User: The target is flagellar protein FlbD: MIRVTDLNGRKYILNSDLIVRIDSVPESRILLTTGEKNLVKESVDEIVDKVIKYKRKINVGYIRSEK
The starting binder is: MSRLVRDLARVADRAERALNRMKGPNAREARRAVTALRREVRRGRSGSASRRELVDALMDLIVALYRVIRASKKPNPALQSIRRQFLRILRRAQ

The two are predicted to dock like this:
């Protein structure tokens, strides 16, 4: 789950598990498993970083419970 | 919907004329994207195309135009202007 910004500046939450491909064109185009295409203001690197941060947050909660 | 279809038709005519004088695989792909958009515009006039189908074809053309512009050694202000017009139409359709 990541927050992204459409070309009008509207923010929305995207289920990042549905992402098939991200292209830089120069806007970032996100292709979803549903066939839906989204153009967003975030760069490809920003989107990847958001996915990494989200996955770390959900995994850190699990790892911490071991201690 | 009728405004989206009219605006797309007008700018697609400009795009086709600009692309017909160009060569190479990116120009051929962009011309195919214009043809696909025109097909969806025609279907939209008859009520056979959804807004989503028009927007998808529009996004494909926006990407194809970028690839033509990026591949060019010289700046192409006409194609850049055409691409900006399509982006404005996309923003209204979102």
């Amino acid at each position: 789950m990541i927050r992204v910004t459409d070309l009008n500046g509207r923010k929305y939450i995207l289920n990042s598990d549905l992402i098939v491909r991200i292209d830089s064109v120069p806007e970032s185009r996100i292709l979803l498993t549903t066939g839906e295409k989204n153009l967003v203001k975030e760069s490809v690197d920003e989107i990847v970083d958001k996915v990494i941060k989200y996955k770390r947050k959900i995994n850190v909660g699990y790892i911490r419970s071991e201690k | 919907m009728s405004r989206l279809v009219r605006d797309l038709a007008r700018v697609a005519d400009r795009a086709e004329r600009a692309l017909n004088r160009m060569k190479g695989p990116n120009a051929r792909e962009a011309r195919r994207a214009v043809t696909a958009l025109r097909r969806e515009v025609r279907r939209g006039r008859s009520g056979s195309a959804s807004r989503r189908e028009l927007v998808d074809a529009l996004m494909d053309l926006i990407v194809a135009l970028y690839r033509v512009i990026r591949a060019s050694k010289k700046p192409n202000p006409a194609l850049q202007s055409i691409r900006r017009q399509f982006l404005r139409i996309l923003r209204r359709a979102q």

Advisor: All structures and binding outcomes here are computed, not measured.

User: Judge the S50T, R52Q, Y66A variant: does binding drop?

Advisor: Yes, it is predicted to drop. The binder's Tyr66, on helix 3, rests against the target's Val25 and Pro26, and alanine probably cannot cover that nonpolar patch. The binder's Ser50, in a loop, has no steady contact, and its Arg52, on helix 3, only grazes target Glu36. The variant has no reliable pose, so its contacts are unknown.

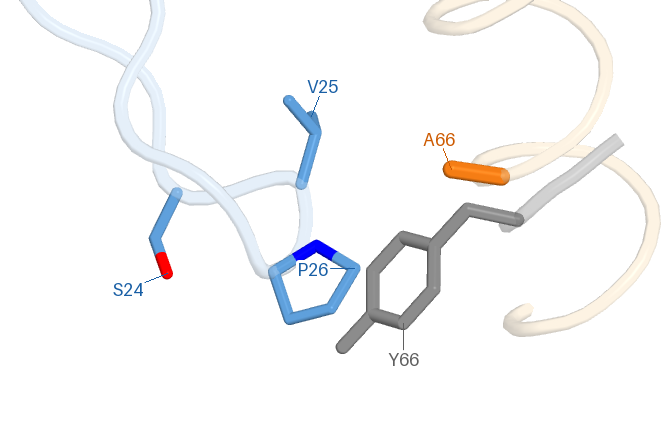
Y66A near target Val25 and Pro26, with the old side chain gray, the new orange and target residues blue. Dashes in these pictures mark polar contacts in a single prediction; the discussion ignores those that don't recur across predictions.

User: Suppose V63Y and R83M were present. Would this be a poorer binder?

Advisor: Yes, a poorer one in the prediction, with an uncertain placement. Val63, on helix 3, fits against target Val25 and Arg29, where tyrosine may be too bulky. Arg83, on helix 4, forms a salt bridge with target Glu27 and a hydrogen bond to the Val25 backbone; methionine can replace neither.

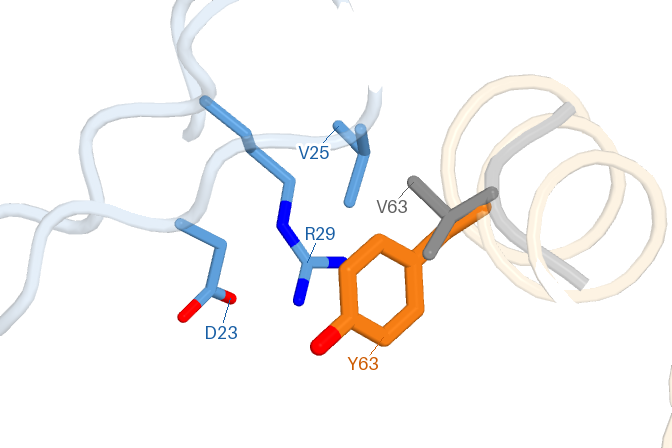
V63Y, overlaid on the earlier pose, near target Asp23, Val25 and Arg29.

User: Can you tell me whether R52H with Y66D damages the interface?

Advisor: Yes, predicted binding suffers. No dependable pose emerges, but aspartate would put a charge where Tyr66 covers the target's nonpolar Val25 and Pro26. That seems costlier than altering the peripheral Arg52.

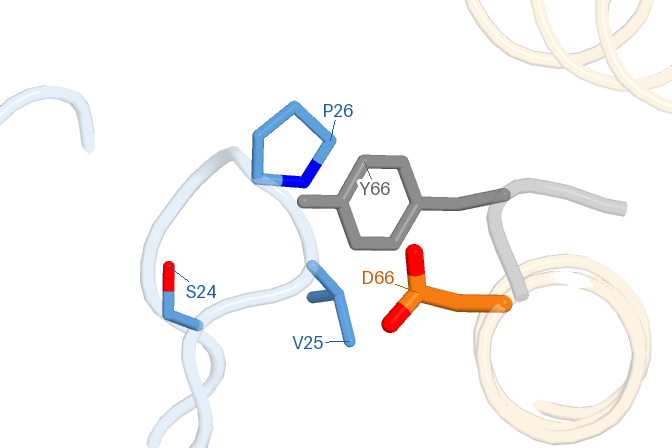
Y66D beside target Ser24, Val25 and Pro26.

User: Thinking about M59D, Y66A and Q94S. Worth it?

Advisor: Probably not; binding is predicted to fall, and the pose is unresolved. Met59, on helix 3, lies against target Lys37 and Leu39, and aspartate would give up that greasy contact just as the Tyr66 ring disappears. Gln94, in the binder's tail, only skims the target around Asn8.

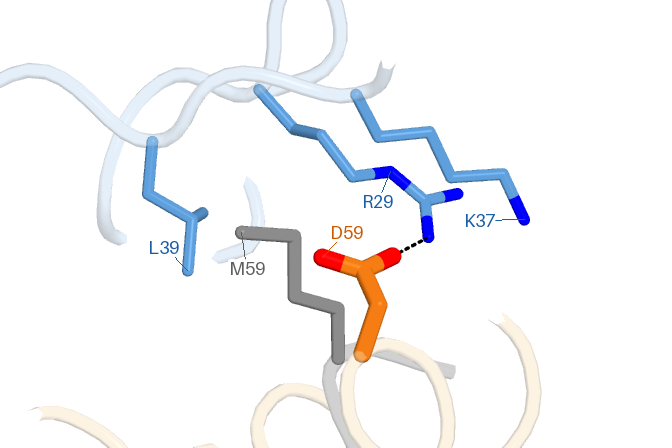
M59D near target Arg29, Lys37 and Leu39.

User: Judge R67Y with L90A: does binding drop?

Advisor: Yes, the prediction drops. Tyrosine removes the positive charge that Arg67, on helix 3, holds near target Arg29, which might seem helpful. But alanine shortens Leu90, on helix 4, which already scarcely reaches target Leu7 and Leu39. With no trustworthy pose, either could be responsible.

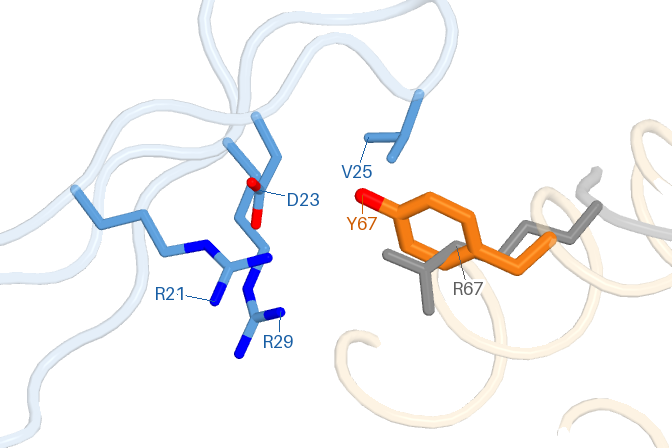
R67Y near target Arg21, Asp23, Val25 and Arg29.

User: Suppose R67M, L87F and Q94P were present. A poorer binder?

Advisor: Yes, it is expected to be poorer, and its position is unclear. Again, removing the charge near target Arg29 brings no net benefit. Leu87, on helix 4, only brushes target Leu7 and Glu27; phenylalanine adds bulk there, while proline restricts the tail. Such light contacts do not explain the loss.

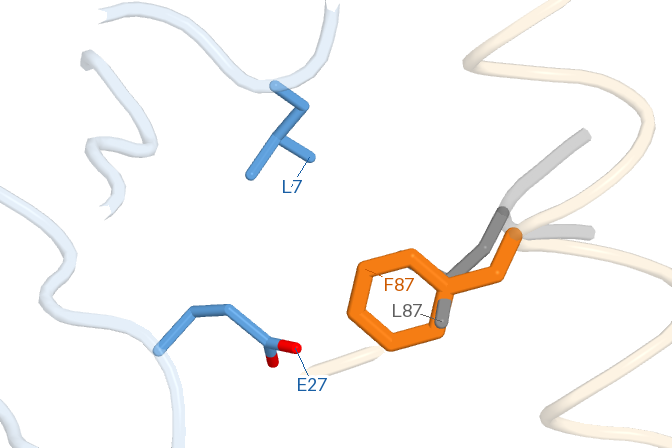
L87F beside target Leu7 and Glu27.

User: Would R83N with L87I damage the interface?

Advisor: Yes, modelled binding suffers, with no settled pose. Asparagine is neutral and probably too short to reproduce the bonds from Arg83 to target Glu27 and Val25. The isoleucine at binder position 87 looks milder, but is not tested alone.

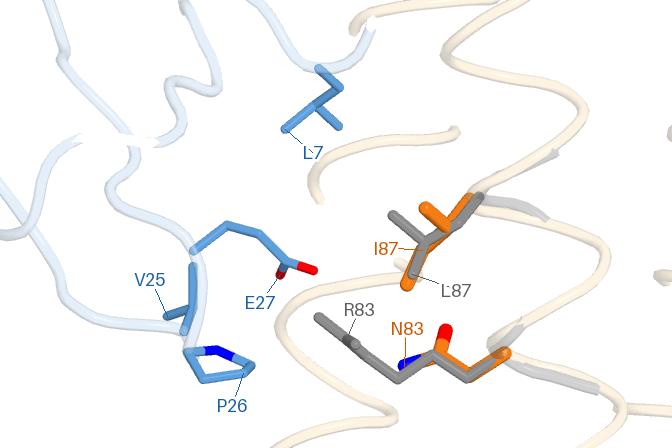
R83N and L87I, overlaid on the earlier pose, near target Leu7, Val25, Pro26 and Glu27.

User: What about R52A and L87F? Worth it?

Advisor: Probably not; weaker binding is predicted. The original residues meet the target only lightly, Arg52 at Glu36 and Leu87 at Leu7 and Glu27. The variant cannot be placed reliably, and those contacts leave the cause open.

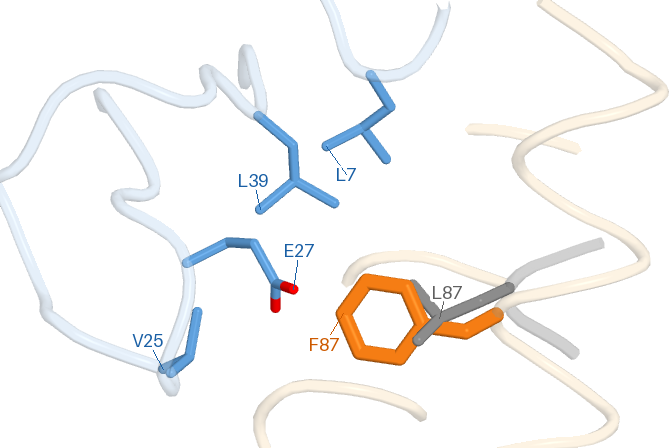
L87F near target Leu7, Val25, Glu27 and Leu39.

User: Judge the D60I, R83M variant: does binding drop?

Advisor: Yes, computed binding drops, and no clear pose remains. Asp60, on helix 3, pairs with target Arg29 and Lys37, while Arg83 pairs with target Glu27. Two nonpolar replacements cannot keep those salt bridges, a plausible reason for the decline.

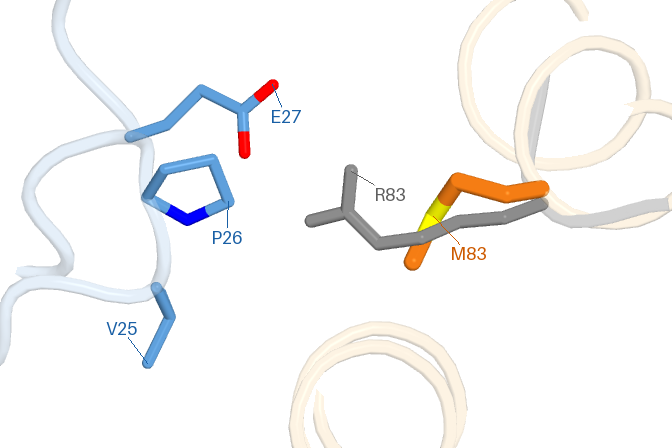
R83M, overlaid on the earlier pose, beside target Val25, Pro26 and Glu27.

User: Suppose R83N and R91Y were present. Would binding be poorer?

Advisor: Yes, poorer by prediction, with the pose in doubt. Position 83 again loses the charge that complements target Glu27. Arg91, on helix 4, bonds to target Asn8 through its backbone, which tyrosine could in principle also do, so its share is unclear.

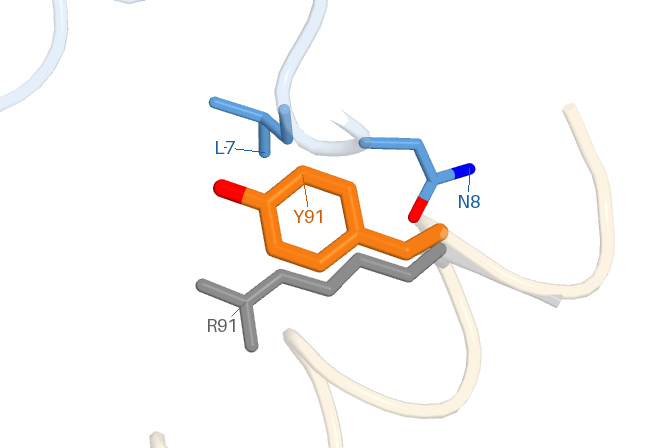
R91Y, overlaid on the earlier pose, beside target Leu7 and Asn8.

User: Can you tell me whether D13R with L90Y damages the interface?

Advisor: No, predicted binding benefits greatly. Where Leu90 hardly reached target Leu7 and Leu39, Tyr90 settles against both, its larger ring probably filling spare room. Position 13, on helix 1, has no steady target contact before or after. The binder's Met59 also gains contact with target Arg29, while Asp60 loses its salt bridge to that residue. Both substitutions carry forward in the best design so far.

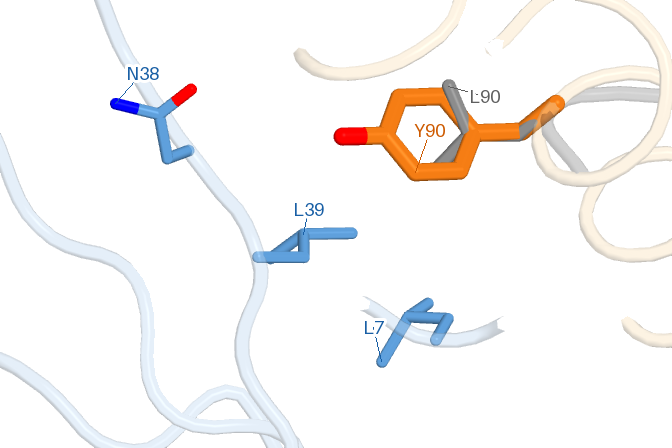
L90Y beside target Leu7, Asn38 and Leu39.

User: Thinking about adding R52K, R83K and R91H. Worth it?

Advisor: Probably not; binding is predicted to fall sharply, with no credible pose. In the best design so far, Arg52 leans on target Glu36, and Arg91 on target Leu7 and Asn8. Lysine keeps the charge at 83 but may not bond to target Glu27 and Val25 together, as arginine's broad tip can. Any of the three could contribute.

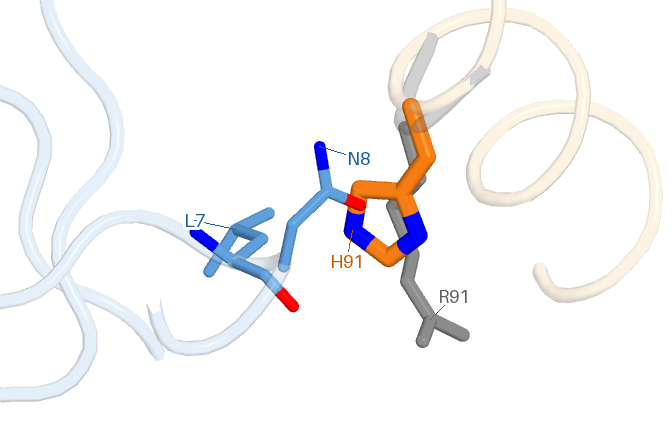
R91H beside target Leu7 and Asn8.

User: Judge V5I with Y90L: does binding drop?

Advisor: Yes, a steep drop is predicted. Leu90 again only grazes target Leu7 and Leu39, and Met59 loses its contact with target Arg29. Position 5, on helix 1, stays off the interface. Since Arg13 is still present, this points to Tyr90 as the likely source of the earlier gain.

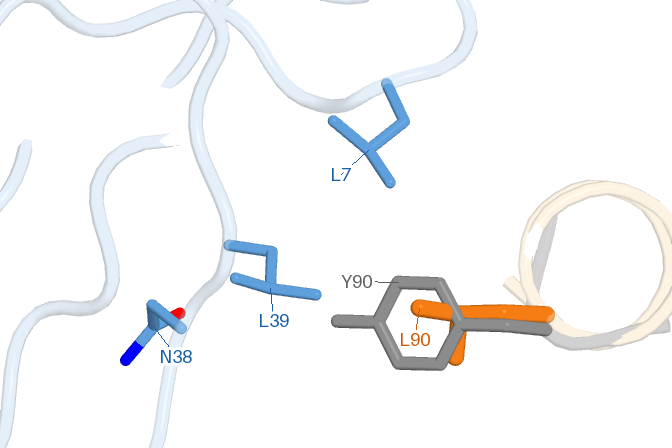
Y90L beside target Leu7, Asn38 and Leu39.

User: Suppose R67Y and L87E were present. A poorer binder?

Advisor: Yes, much poorer in the model. Tyr67 trades the like-charge pairing with target Arg29 for contact with target Val25. However, Glu87 puts a negative charge near target Glu27, where leucine was neutral. That repulsion may outweigh any benefit, though the tyrosine could also be costly.

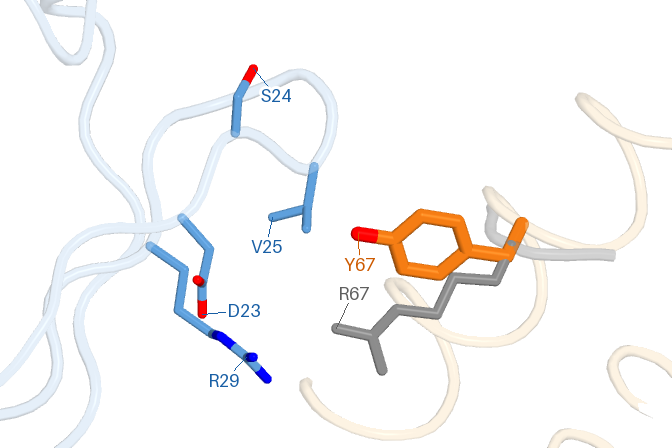
R67Y near target Asp23, Ser24, Val25 and Arg29.

User: Would M59Q, R83F and L87I damage the interface?

Advisor: Yes, predicted binding suffers badly, and the placement is unreliable. Met59 nestles among target Arg29, Lys37, Asn38 and Leu39, where polar glutamine probably fits less well. Phenylalanine cannot make the polar bonds of Arg83, and the effect of Ile87 is hidden among these changes.

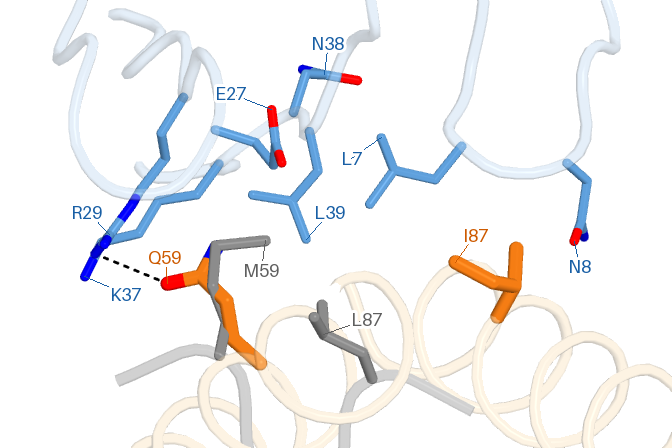
M59Q and L87I near target Leu7, Glu27, Arg29, Lys37 and Leu39.

User: Considering R52Q, D56N and M59I. Worth it?

Advisor: Probably, yes; a gain in binding is predicted. Asp56, on helix 3, had no steady contact, but Asn56 hydrogen-bonds to the backbone of target Gly35 and Lys37 and rests against Lys37. An amide can both donate and accept hydrogen bonds, which suits an exposed strand backbone. Gln52 keeps the contact with target Glu36, and Ile59 keeps methionine's neighbors. The binder's Asp60 regains its salt bridge with target Arg29 and lies snugly against Lys37, while Arg67 gains a bridge to target Asp23. Asn56 is a plausible contributor, but the three come together, and all carry forward.

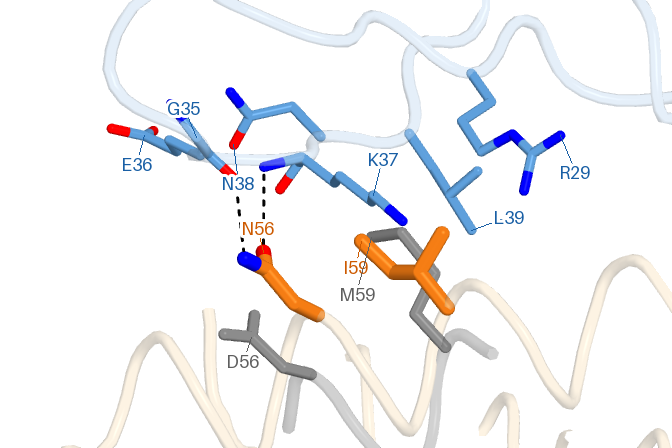
M59I and D56N near target Arg29 and the stretch from Gly35 to Leu39.

User: Judge N56R, L87I and Q94G: does binding drop?

Advisor: Yes, it is predicted to drop heavily. Arg56 still touches target Lys37 but loses asparagine's backbone bonds, and Gln52 parts from target Glu36. Gly94 exchanges glutamine's contacts with target Asp6 and Asn8 for a backbone bond to target Arg10. Ile87 remains marginal. Although Arg91 gains a bond to target Asn8, the losses apparently dominate.

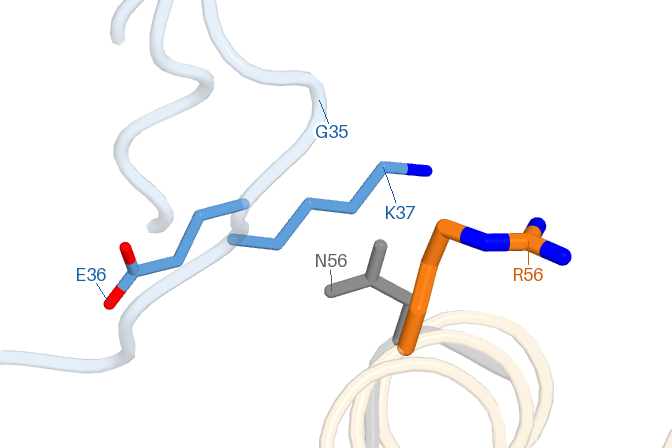
N56R beside target Gly35, Glu36 and Lys37.

User: Suppose V63W and Q94K were present. A poorer binder?

Advisor: Yes, a far poorer one is predicted. Trp63 reaches target Asp23 as well as Val25 and Arg29, but Arg67 loses its bridge to Asp23 and Arg83 its bond to the Val25 backbone, suggesting that the ring crowds its neighbors. Lys94 also bonds to target Asn38 instead of Asn8.

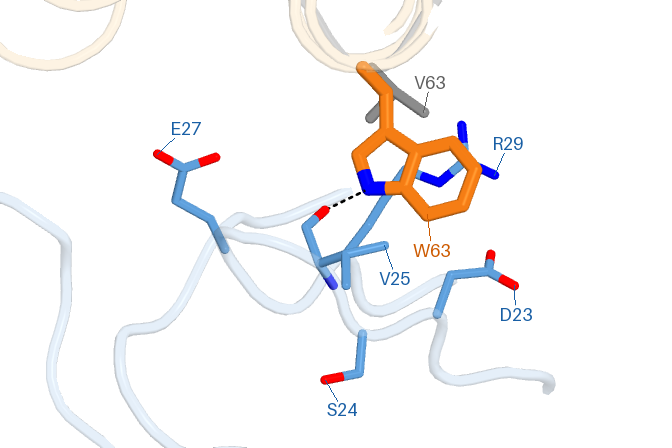
V63W near target Asp23, Val25, Glu27 and Arg29.

User: Can you tell me whether D60K, R67K and R83E damage the interface?

Advisor: Yes, computed binding suffers severely, with no convincing pose. Lys60 would face the target's positive Arg29 and Lys37, and Glu83 its negative Glu27, probably turning attractions into repulsions. Lys67 keeps its charge but may not keep the bridge to target Asp23.

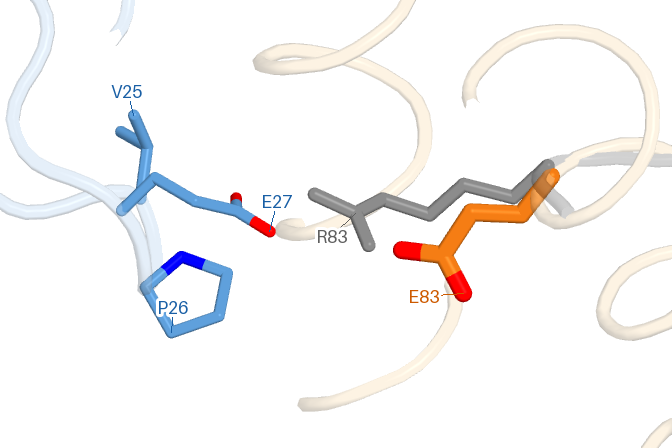
R83E, overlaid on the earlier pose, beside target Val25, Pro26 and Glu27.

User: Which design is best overall?

Advisor: The one combining D13R and L90Y from step 11 with R52Q, D56N and M59I from step 16. It is predicted to bind far better than the start, with a confidently modelled interface: MSRLVRDLARVARRAERALNRMKGPNAREARRAVTALRREVRRGRSGSASRQELVNALIDLIVALYRVIRASKKPNPALQSIRRQFLRIYRRAQ

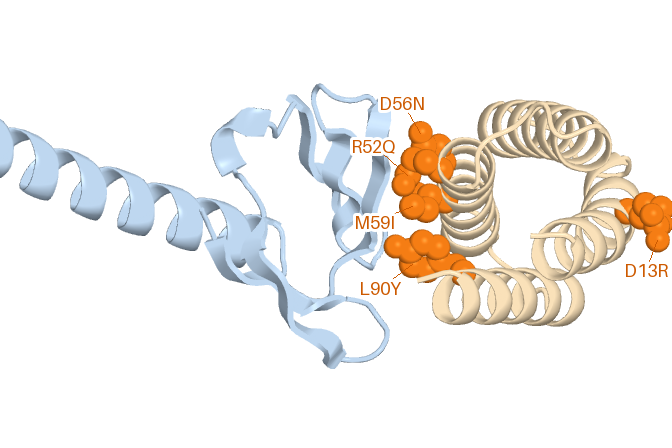
The final complex, with the target pale blue, the binder pale orange and the changed side chains as orange spheres.

User: What does this target want from a binder?

Advisor: The predictions favor binder helices 3 and 4 presenting nonpolar side chains flanked by matched polar ones. The best-supported choice is tyrosine at 90, which covers target Leu7 and Leu39 and, in the final design, bonds to the Leu39 backbone. They also favor isoleucine or methionine at 59 by target Lys37 and Leu39, compact valine at 63, and tyrosine at 66 over target Val25 and Pro26.

Around these, the favored polar residues are Asn56 along the target's Gly35 and Lys37 backbone, Asp60 facing target Arg29 and Lys37, Arg67 facing target Asp23, and Arg83 facing target Glu27. The binder's Gln52 holds one edge at target Glu36, and its Arg91 and Gln94 hold the other at target Asn8.

The predictions argue against large rings at 63, polar residues at 59, losing the rings at 66 or 90, an acid at 87, and removing or reversing the charges at 60 and 83. Because every step combines substitutions, these single-position preferences remain inferences.